# Mutating an antibody Fv against the toxin HicA

The target is the bacterial toxin HicA: MPSVAKILAQMRANPSNIRYEDLAKVCEHNFGPPRTSGGSHAVFKTPWPGDPRVNIQNDHGKAKPYQVRQVLAAIEKKEAAQ

The starting Fv, numbered sequentially along each chain, is: VH: QVQLQESGPGLVKPSETLSLTCTVSGFSVNDYAVHWVRQAPGKGLEWLGVITARGRTYYNTPFTSRLTISVDTSKNQFSLKLSSVTAADTAVYYCARVDKFSLAHWGQGTLVTVSS VL: EIVLTQSPDFQSVTPKEKVTITCRASQSVYTDLHWYQQKPDQSPKLLIKHATELQSGIPSRFSGSGSGTDFTLTINSLEAEDAATYYCQQQSSAHTTFGQGTKLEIK

Predicted structure:
Amino acid sequence: MPSVAKILAQMRANPSNIRYEDLAKVCEHNFGPPRTSGGSHAVFKTPWPGDPRVNIQNDHGKAKPYQVRQVLAAIEKKEAAQ
Amino acid sequence: QVQLQESGPGLVKPSETLSLTCTVSGFSVNDYAVHWVRQAPGKGLEWLGVITARGRTYYNTPFTSRLTISVDTSKNQFSLKLSSVTAADTAVYYCARVDKFSLAHWGQGTLVTVSS
Amino acid sequence: EIVLTQSPDFQSVTPKEKVTITCRASQSVYTDLHWYQQKPDQSPKLLIKHATELQSGIPSRFSGSGSGTDFTLTINSLEAEDAATYYCQQQSSAHTTFGQGTKLEIK
């Protein structure tokens, strides 16, 4: 099972080839357990006030590339603002 | 008590590299993101970039080829280098620390003049 | 790039008047919009964070409102010491931008 740091490096290098399980692990590490989770979707709360939340979807075991980019942006926002 | 203080040369020649330090006290450079912002005389605030607690940098697009922001953990200092300067780079330069998603702590700023 | 456009650029104001300054973002910044005051020869000072939250130590005559793309800073009863330049700043990503500034002078 790859580390969060290794998954983040993979996400930055190629957002089109990320496993859903790996993206969910990164999200849980950064934002805590999902607020909602049902097999094909997971929603995570962010540390800043208000919306947006982080939402990820399982696409046949893979993450959607645009959601990988959104998760990266959310992590980067968190890091630049703490 | 959180404090930031910018320092560096007041005068830099065109085409040379502007080099500044931000010496901080009251916090560790490893624990907070620090931003660099500049202000040309009589002009508004212009964001230059940020270095995060983990050492990752993000630069404002016009500066990506010329700007380097770094940290020296042993000296509890941040550094800014801006290469190939022109008169347009004349400004007061600030370092500022984030506190809960906003720039709550600012240095007093240091003026850098680019002139022959 | 997210552009913040403030209005007005400059305003001459009378003490005790209500003053409003607007900041419009080129795309949604949600509530990640902050306001700063800068007096001549001083560093910027944080006034309002997250669009509406008054920073500790800031007088209650200052308030902020808005979300998304349209934001307002209000000074309900202007005091002479409020003559300054005001900036909005967005931090909806790792890349931040400032508005061009609004200068308030006393008549």

All structures and outcomes described here are computed predictions, and none is an experimental measurement.

1. Heavy-chain Phe101→Ile with light-chain Ser93→Pro leaves the prediction about level with the starting design. Ile101 keeps the backbone hydrogen bond to target Ala81 but loses target Pro47 and Gln82. Pro93 gains packing on target Ala73, Glu76 and Lys77, which may compensate. Neither mutation is kept.

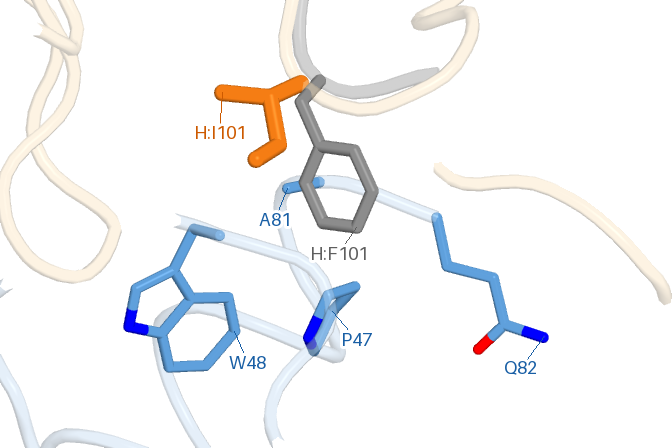
Heavy-chain Phe101→Ile, with the old side chain gray, the new one orange, and target Pro47, Trp48, Ala81 and Gln82 blue. In every panel, a dashed line is a polar contact in that particular model; a bond that most other predictions lack is treated as absent in the text.

2. Heavy-chain Phe101→Trp and light-chain Ala94→Val have a neutral predicted effect and are not kept. Both preserve the old contacts, while Trp101 adds target Lys78 and Val94 adds target Ala80. Extra nonpolar contact alone does not seem to help.

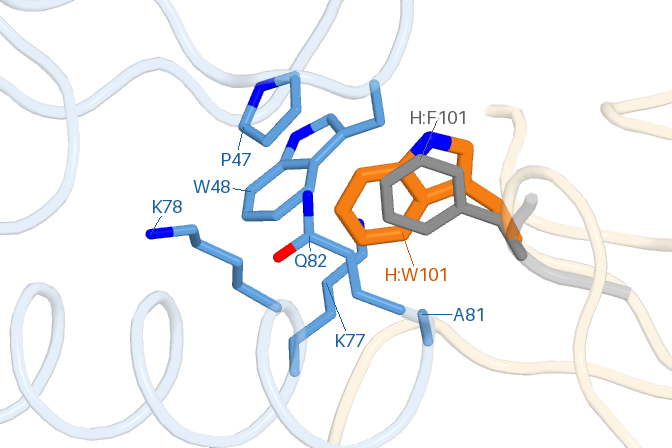
Heavy-chain Phe101→Trp beside target Pro47, Trp48, Lys78, Ala81 and Gln82.

3. With heavy-chain His35→Ile and Val50→Asn, the design is expected to be a weaker binder. Both original residues meet target Ala80, His35 by a hydrogen bond to its backbone and Val50 by packing. The new pose is uncertain, but isoleucine cannot make that bond, and polar asparagine may suit a methyl group poorly.

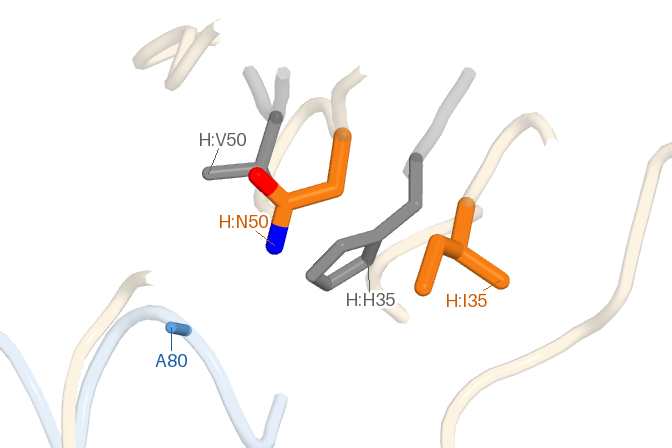
Heavy-chain Val50→Asn and His35→Ile around target Ala80.

4. Heavy-chain His35→Tyr and Phe101→Met, with light-chain Asp32→Trp, come out behind in the prediction. No reliable complex emerges. Possible causes are the loss of Asp32's salt bridge to target Lys77 and of His35's hydrogen bond to target Ala80.

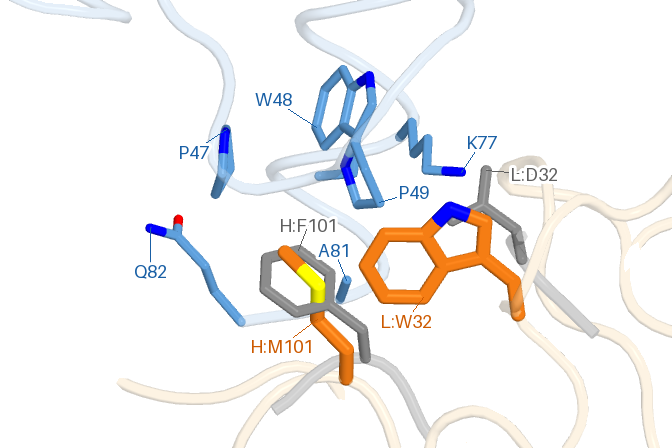
Heavy-chain Phe101→Met and light-chain Asp32→Trp near target Trp48, Pro49, Lys77 and Ala81.

5. For heavy-chain Tyr32→Asn and Thr52→Arg with light-chain Ser93→Asp, the predicted effect is strongly negative. Thr52 originally rests against target Glu79, while Tyr32 and Ser93 only graze the target. Arginine may be too long here despite its complementary charge, though there is no dependable pose to confirm this.

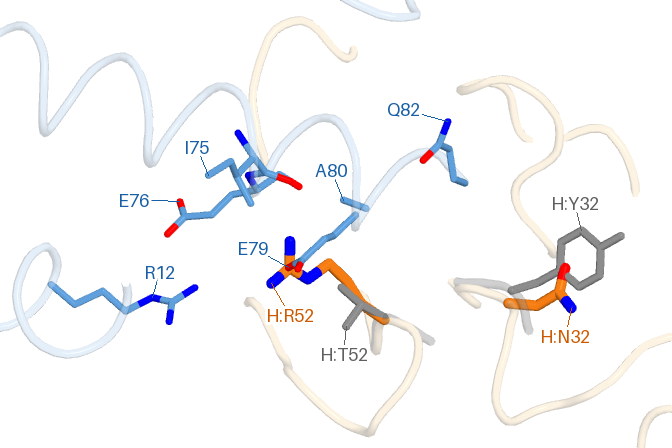
Heavy-chain Thr52→Arg and Tyr32→Asn, laid onto the earlier pose, near target Glu76, Glu79 and Gln82.

6. Heavy-chain Val50→Ile and light-chain Ser93→Glu make the modelled interaction weaker. The new contacts are unresolved. Isoleucine might crowd target Ala80, and placing glutamate near target Lys77 does not rescue the pair.

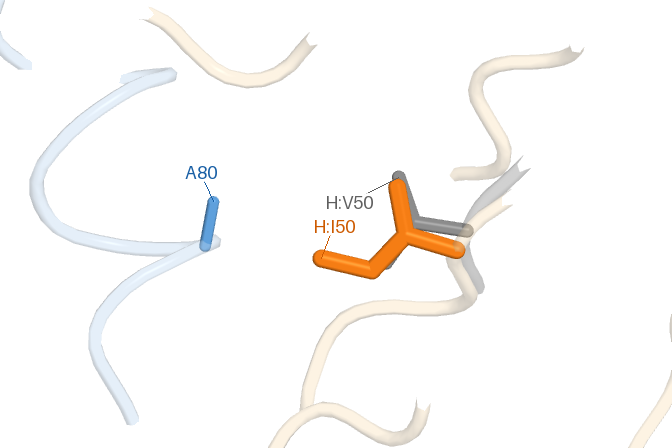
Heavy-chain Val50→Ile beside target Ala80.

7. Heavy-chain Val98→Gln and Lys100→Phe, with light-chain Asp32→Asn, fall far behind in the prediction. The Fv cannot be placed with confidence. Neutral Asn32 gives up the salt bridge to target Lys77, and Gln98 puts a longer, polar group where valine meets target Ala81; either could contribute.

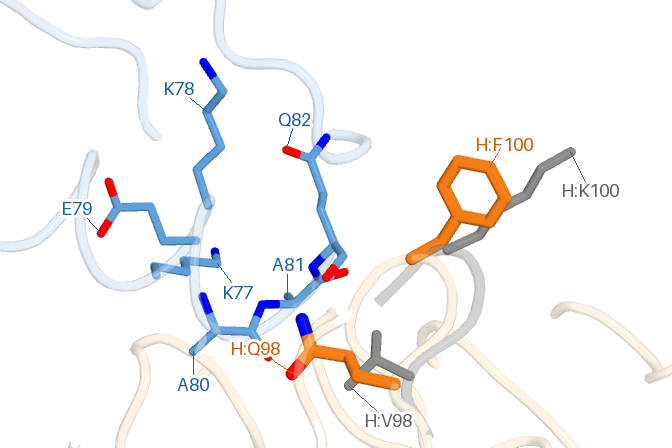
Heavy-chain Val98→Gln and Lys100→Phe, laid onto the earlier pose, along target Lys77 to Gln82.

8. Heavy-chain Val50→Gln and Phe101→Ser, with light-chain Gln91→Phe, have a negative predicted effect. The geometry is uncertain, but the chemistry around target Ala80 is inverted, perhaps unfavorably: its nonpolar neighbor Val50 becomes polar, and Gln91, which hydrogen-bonds to its backbone, becomes nonpolar.

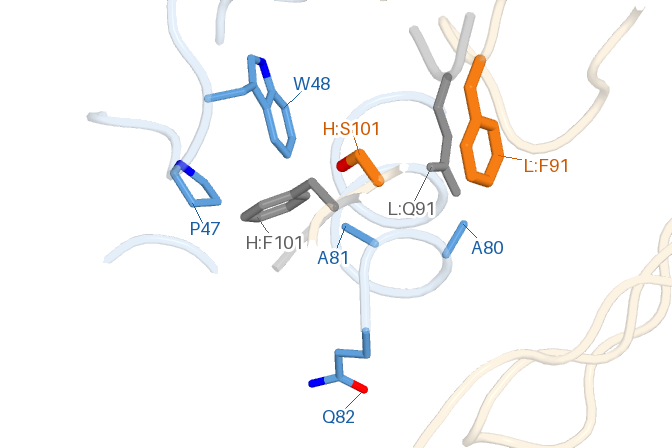
Heavy-chain Phe101→Ser and light-chain Gln91→Phe near target Trp48, Ala80 and Ala81.

9. Heavy-chain Phe101→Asn and light-chain His50→Tyr leave the modelled interaction essentially unchanged. Asn101 contacts only target Ala81, retaining the backbone hydrogen bond. Tyr50 keeps target Pro49 and reaches target Trp48, possibly replacing some of the phenylalanine's packing. Neither is kept.

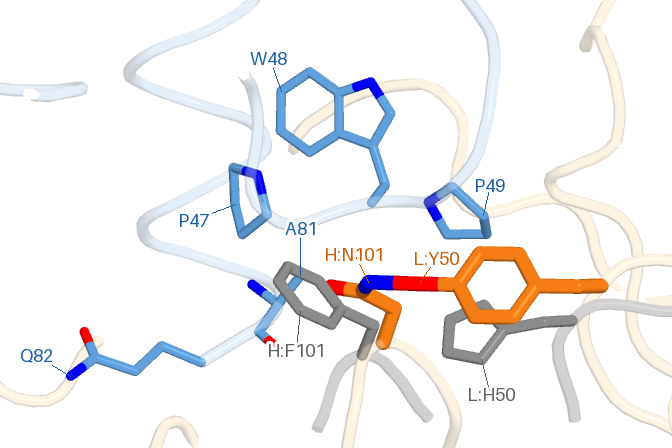
Heavy-chain Phe101→Asn and light-chain His50→Tyr near target Trp48, Pro49 and Ala81.

10. Heavy-chain Tyr32→Thr and Phe101→Tyr, with light-chain Ser93→Gln, come out about even in the prediction and are set aside. Target Gln82 gains packing from Thr32 and a hydrogen bond from Tyr101. These gains may be offset as position 101 leaves target Trp48 and position 93 loses its faint contact with target Lys77.

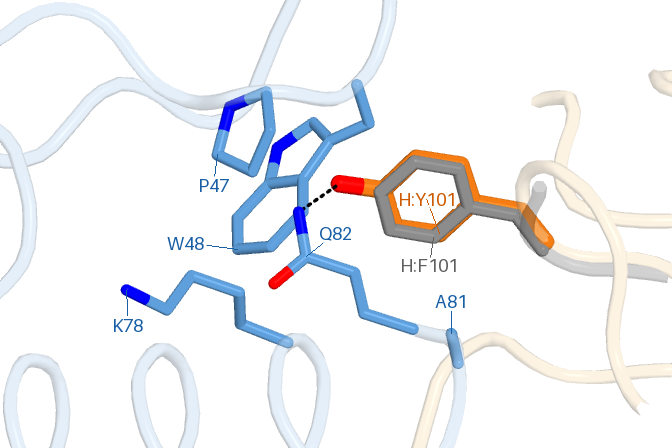
Heavy-chain Phe101→Tyr beside target Pro47, Trp48, Ala81 and Gln82.

11. The design with heavy-chain Arg56→Ser and light-chain Tyr30→Leu and His50→Glu is expected to bind more weakly. Serine removes a positive charge close to target Arg12, but the other mutations remove rings that lie against target Pro52 and Pro49. That cost may dominate, although no trustworthy pose shows it.

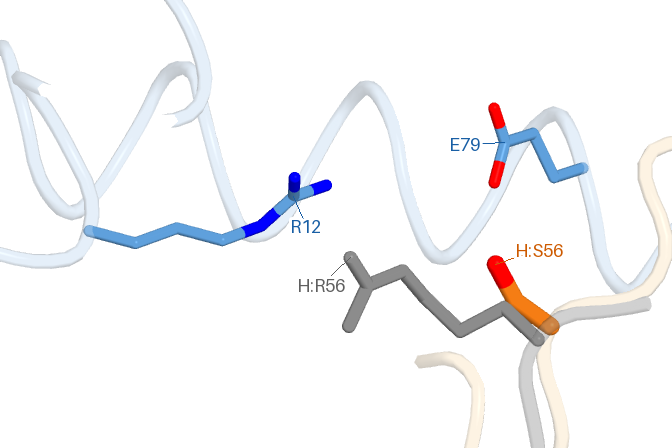
Heavy-chain Arg56→Ser near target Arg12 and Glu79.

12. Heavy-chain Val50→Leu, Tyr58→Asn and Phe101→Ser make little predicted difference. Leu50 still meets target Ala80, Asn58 only brushes target Glu76, and Ser101 retains just its backbone bond to target Ala81. Heavy-chain His35 also loses its hydrogen bond. New interactions may compensate, including a salt bridge from heavy-chain Arg54 to target Glu79 and a hydrogen bond from light-chain Tyr30 to target Asp51. The starting Fv remains the best design so far.

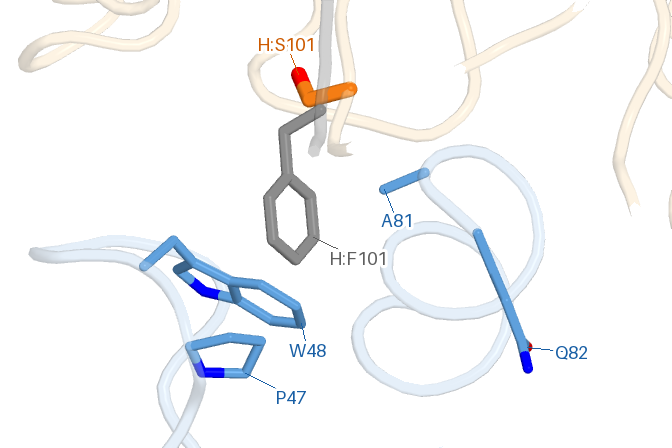
Heavy-chain Phe101→Ser beside target Pro47, Trp48, Ala81 and Gln82.

13. Heavy-chain Arg54→Lys and Tyr58→Phe, with light-chain Thr31→Ile, come out ahead in the prediction. Marginal contacts become firm ones: Lys54 forms a salt bridge with target Glu79, and nonpolar Ile31 packs against target Pro49. Phe58 keeps a ring on target Glu76, which now also pairs with heavy-chain Arg56. Together these gains plausibly outweigh the lost hydrogen bond from light-chain Gln91 to target Ala80. All three mutations are carried forward.

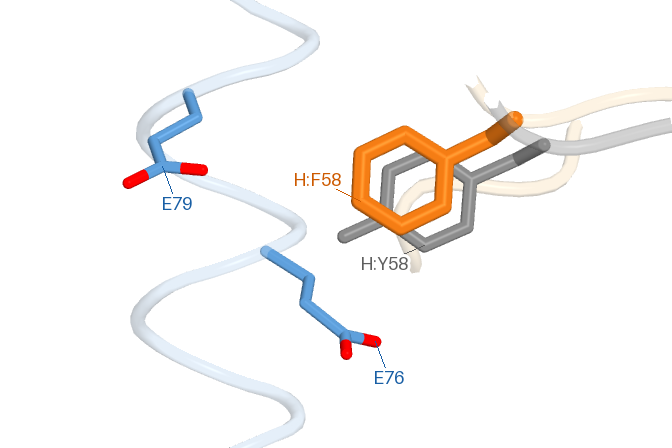
Heavy-chain Tyr58→Phe beside target Glu76 and Glu79.

14. With light-chain Ser93→Thr and Thr96→Ser added to design 13, the modelled interaction gets stronger. Position 93 still only grazes target Lys77, and position 96 has no stable target contact before or after. Light-chain Tyr30 gains packing on target Asp51, suggesting an indirect effect through loop shape. Both mutations are kept.

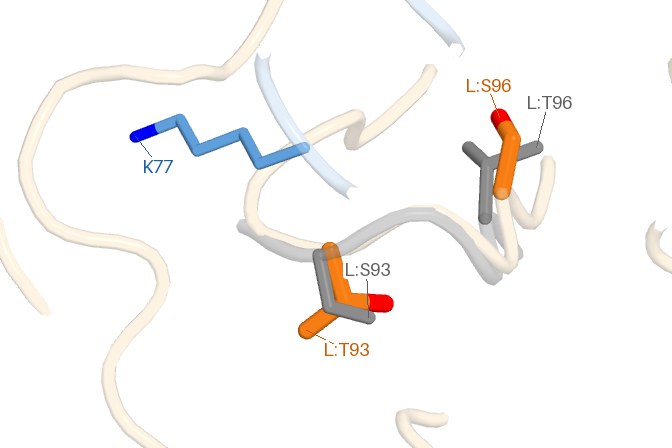
Light-chain Ser93→Thr and Thr96→Ser with target Lys77.

15. Heavy-chain Asn30→Ser and Val98→Pro, with light-chain His95→Arg, have a positive predicted effect relative to design 14. The contacts do not explain it: Pro98 meets target Ala81 and Gln82 as valine does, and the other two positions have no lasting target contact. Proline may stiffen the third heavy-chain binding loop. All three mutations join the best design so far.

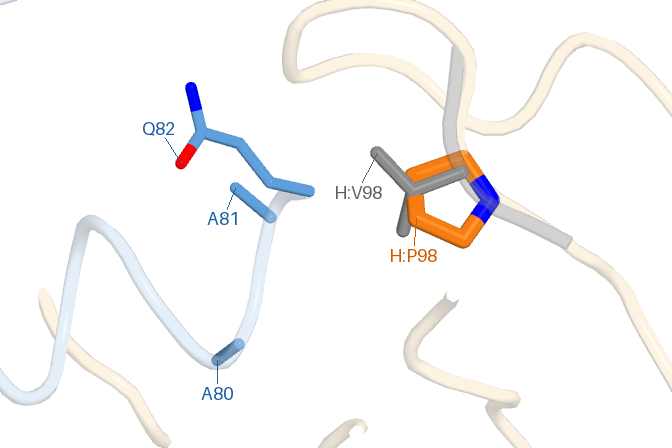
Heavy-chain Val98→Pro beside target Ala80, Ala81 and Gln82.

16. Adding heavy-chain Phe58→Lys and Phe101→Met with light-chain Ala94→Met gives a design expected to be a much weaker binder. Lys58 loses contact with target Glu76 despite their opposite charges, and Met101 loses target Gln82, while Met94 adds target Ala80. Losing the ring at 58 may matter, but design 12 tolerates that loss, so the cause may be lysine itself or this combination.

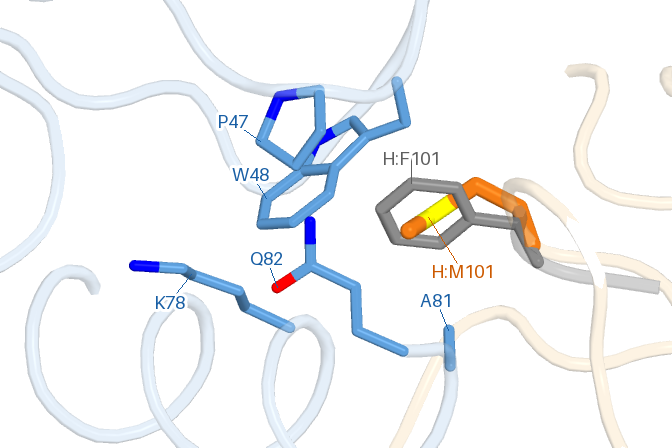
Heavy-chain Phe101→Met beside target Pro47, Trp48, Ala81 and Gln82.

17. Heavy-chain Lys54→Arg and Phe58→Tyr, with light-chain Ile31→Thr, weaken the modelled interaction. Restoring these starting residues removes the salt bridge to target Glu79 and most of position 31's contact with target Pro49, and heavy-chain Arg56 again lies against target Arg12. This supports the mutations of design 13 as a group, without separating them.

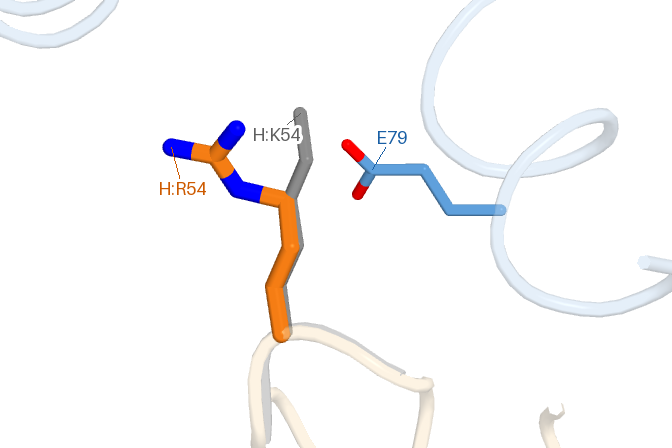
Heavy-chain Lys54→Arg beside target Glu79.

18. Heavy-chain Thr52→Ser, with light-chain Tyr30→Pro and Ser92→Arg, comes out behind in the prediction. Ser52 still meets target Glu79, but Pro30 loses the tyrosine's packing on target Asp51 and Pro52, and Arg92 brings a like charge near target Lys77. Heavy-chain Phe101 also loses target Gln82. Lost packing and repulsion are both plausible causes.

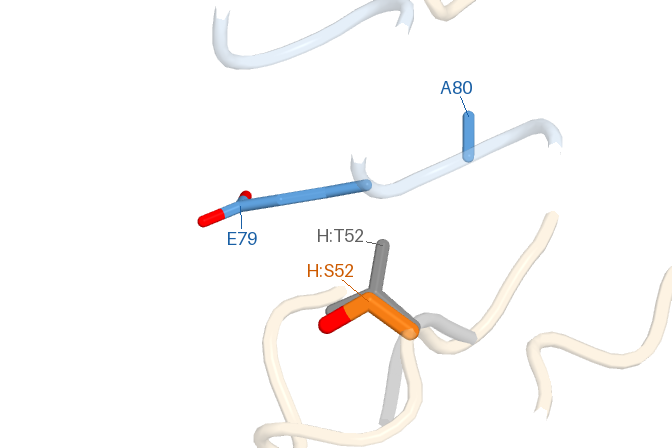
Heavy-chain Thr52→Ser beside target Glu79 and Ala80.

The best design overall is design 15, which carries heavy-chain Asn30→Ser, Arg54→Lys, Tyr58→Phe and Val98→Pro, and light-chain Thr31→Ile, Ser93→Thr, His95→Arg and Thr96→Ser. It comes out far ahead of the start in the prediction, and its interface is modelled with moderate confidence.

Its sequence is: VH: QVQLQESGPGLVKPSETLSLTCTVSGFSVSDYAVHWVRQAPGKGLEWLGVITAKGRTFYNTPFTSRLTISVDTSKNQFSLKLSSVTAADTAVYYCARPDKFSLAHWGQGTLVTVSS VL: EIVLTQSPDFQSVTPKEKVTITCRASQSVYIDLHWYQQKPDQSPKLLIKHATELQSGIPSRFSGSGSGTDFTLTINSLEAEDAATYYCQQQSTARSTFGQGTKLEIK

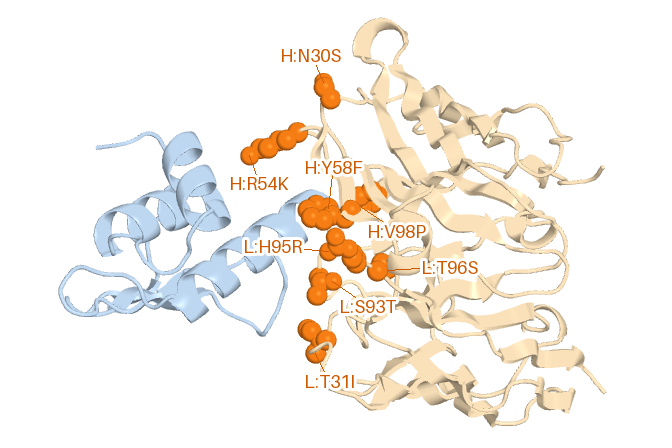
The final complex, with HicA pale blue, the Fv pale orange, and side chains that differ from the start as orange spheres.

The predictions favor a binder that fits closely around HicA's C-terminal residues, Ala80 to Gln82. Compact heavy-chain Ala33, Val50 and Pro98 provide packing, while heavy-chain His35 and the backbones of heavy-chain residues 33 and 101 provide hydrogen bonds. The side chain at 101 appears flexible in identity, since several replacements are neutral in combination with other mutations.

Along the target helix, the favored design matches charges: heavy-chain Lys54 with target Glu79, heavy-chain Arg56 with target Glu76, and light-chain Asp32 with target Lys77. Heavy-chain Phe58 adds a ring against target Glu76. The target loop from Pro49 to Pro52 is met by rings and nonpolar side chains at light-chain Tyr30, Ile31 and His50.

The predictions disfavor designs that replace heavy-chain His35 or light-chain Tyr30 or Asp32, put polar amides at heavy-chain 50 or 98, or add long, positive side chains at heavy-chain 52 or 58 or light-chain 92. Each of these cautions is an inference from mutations made in groups.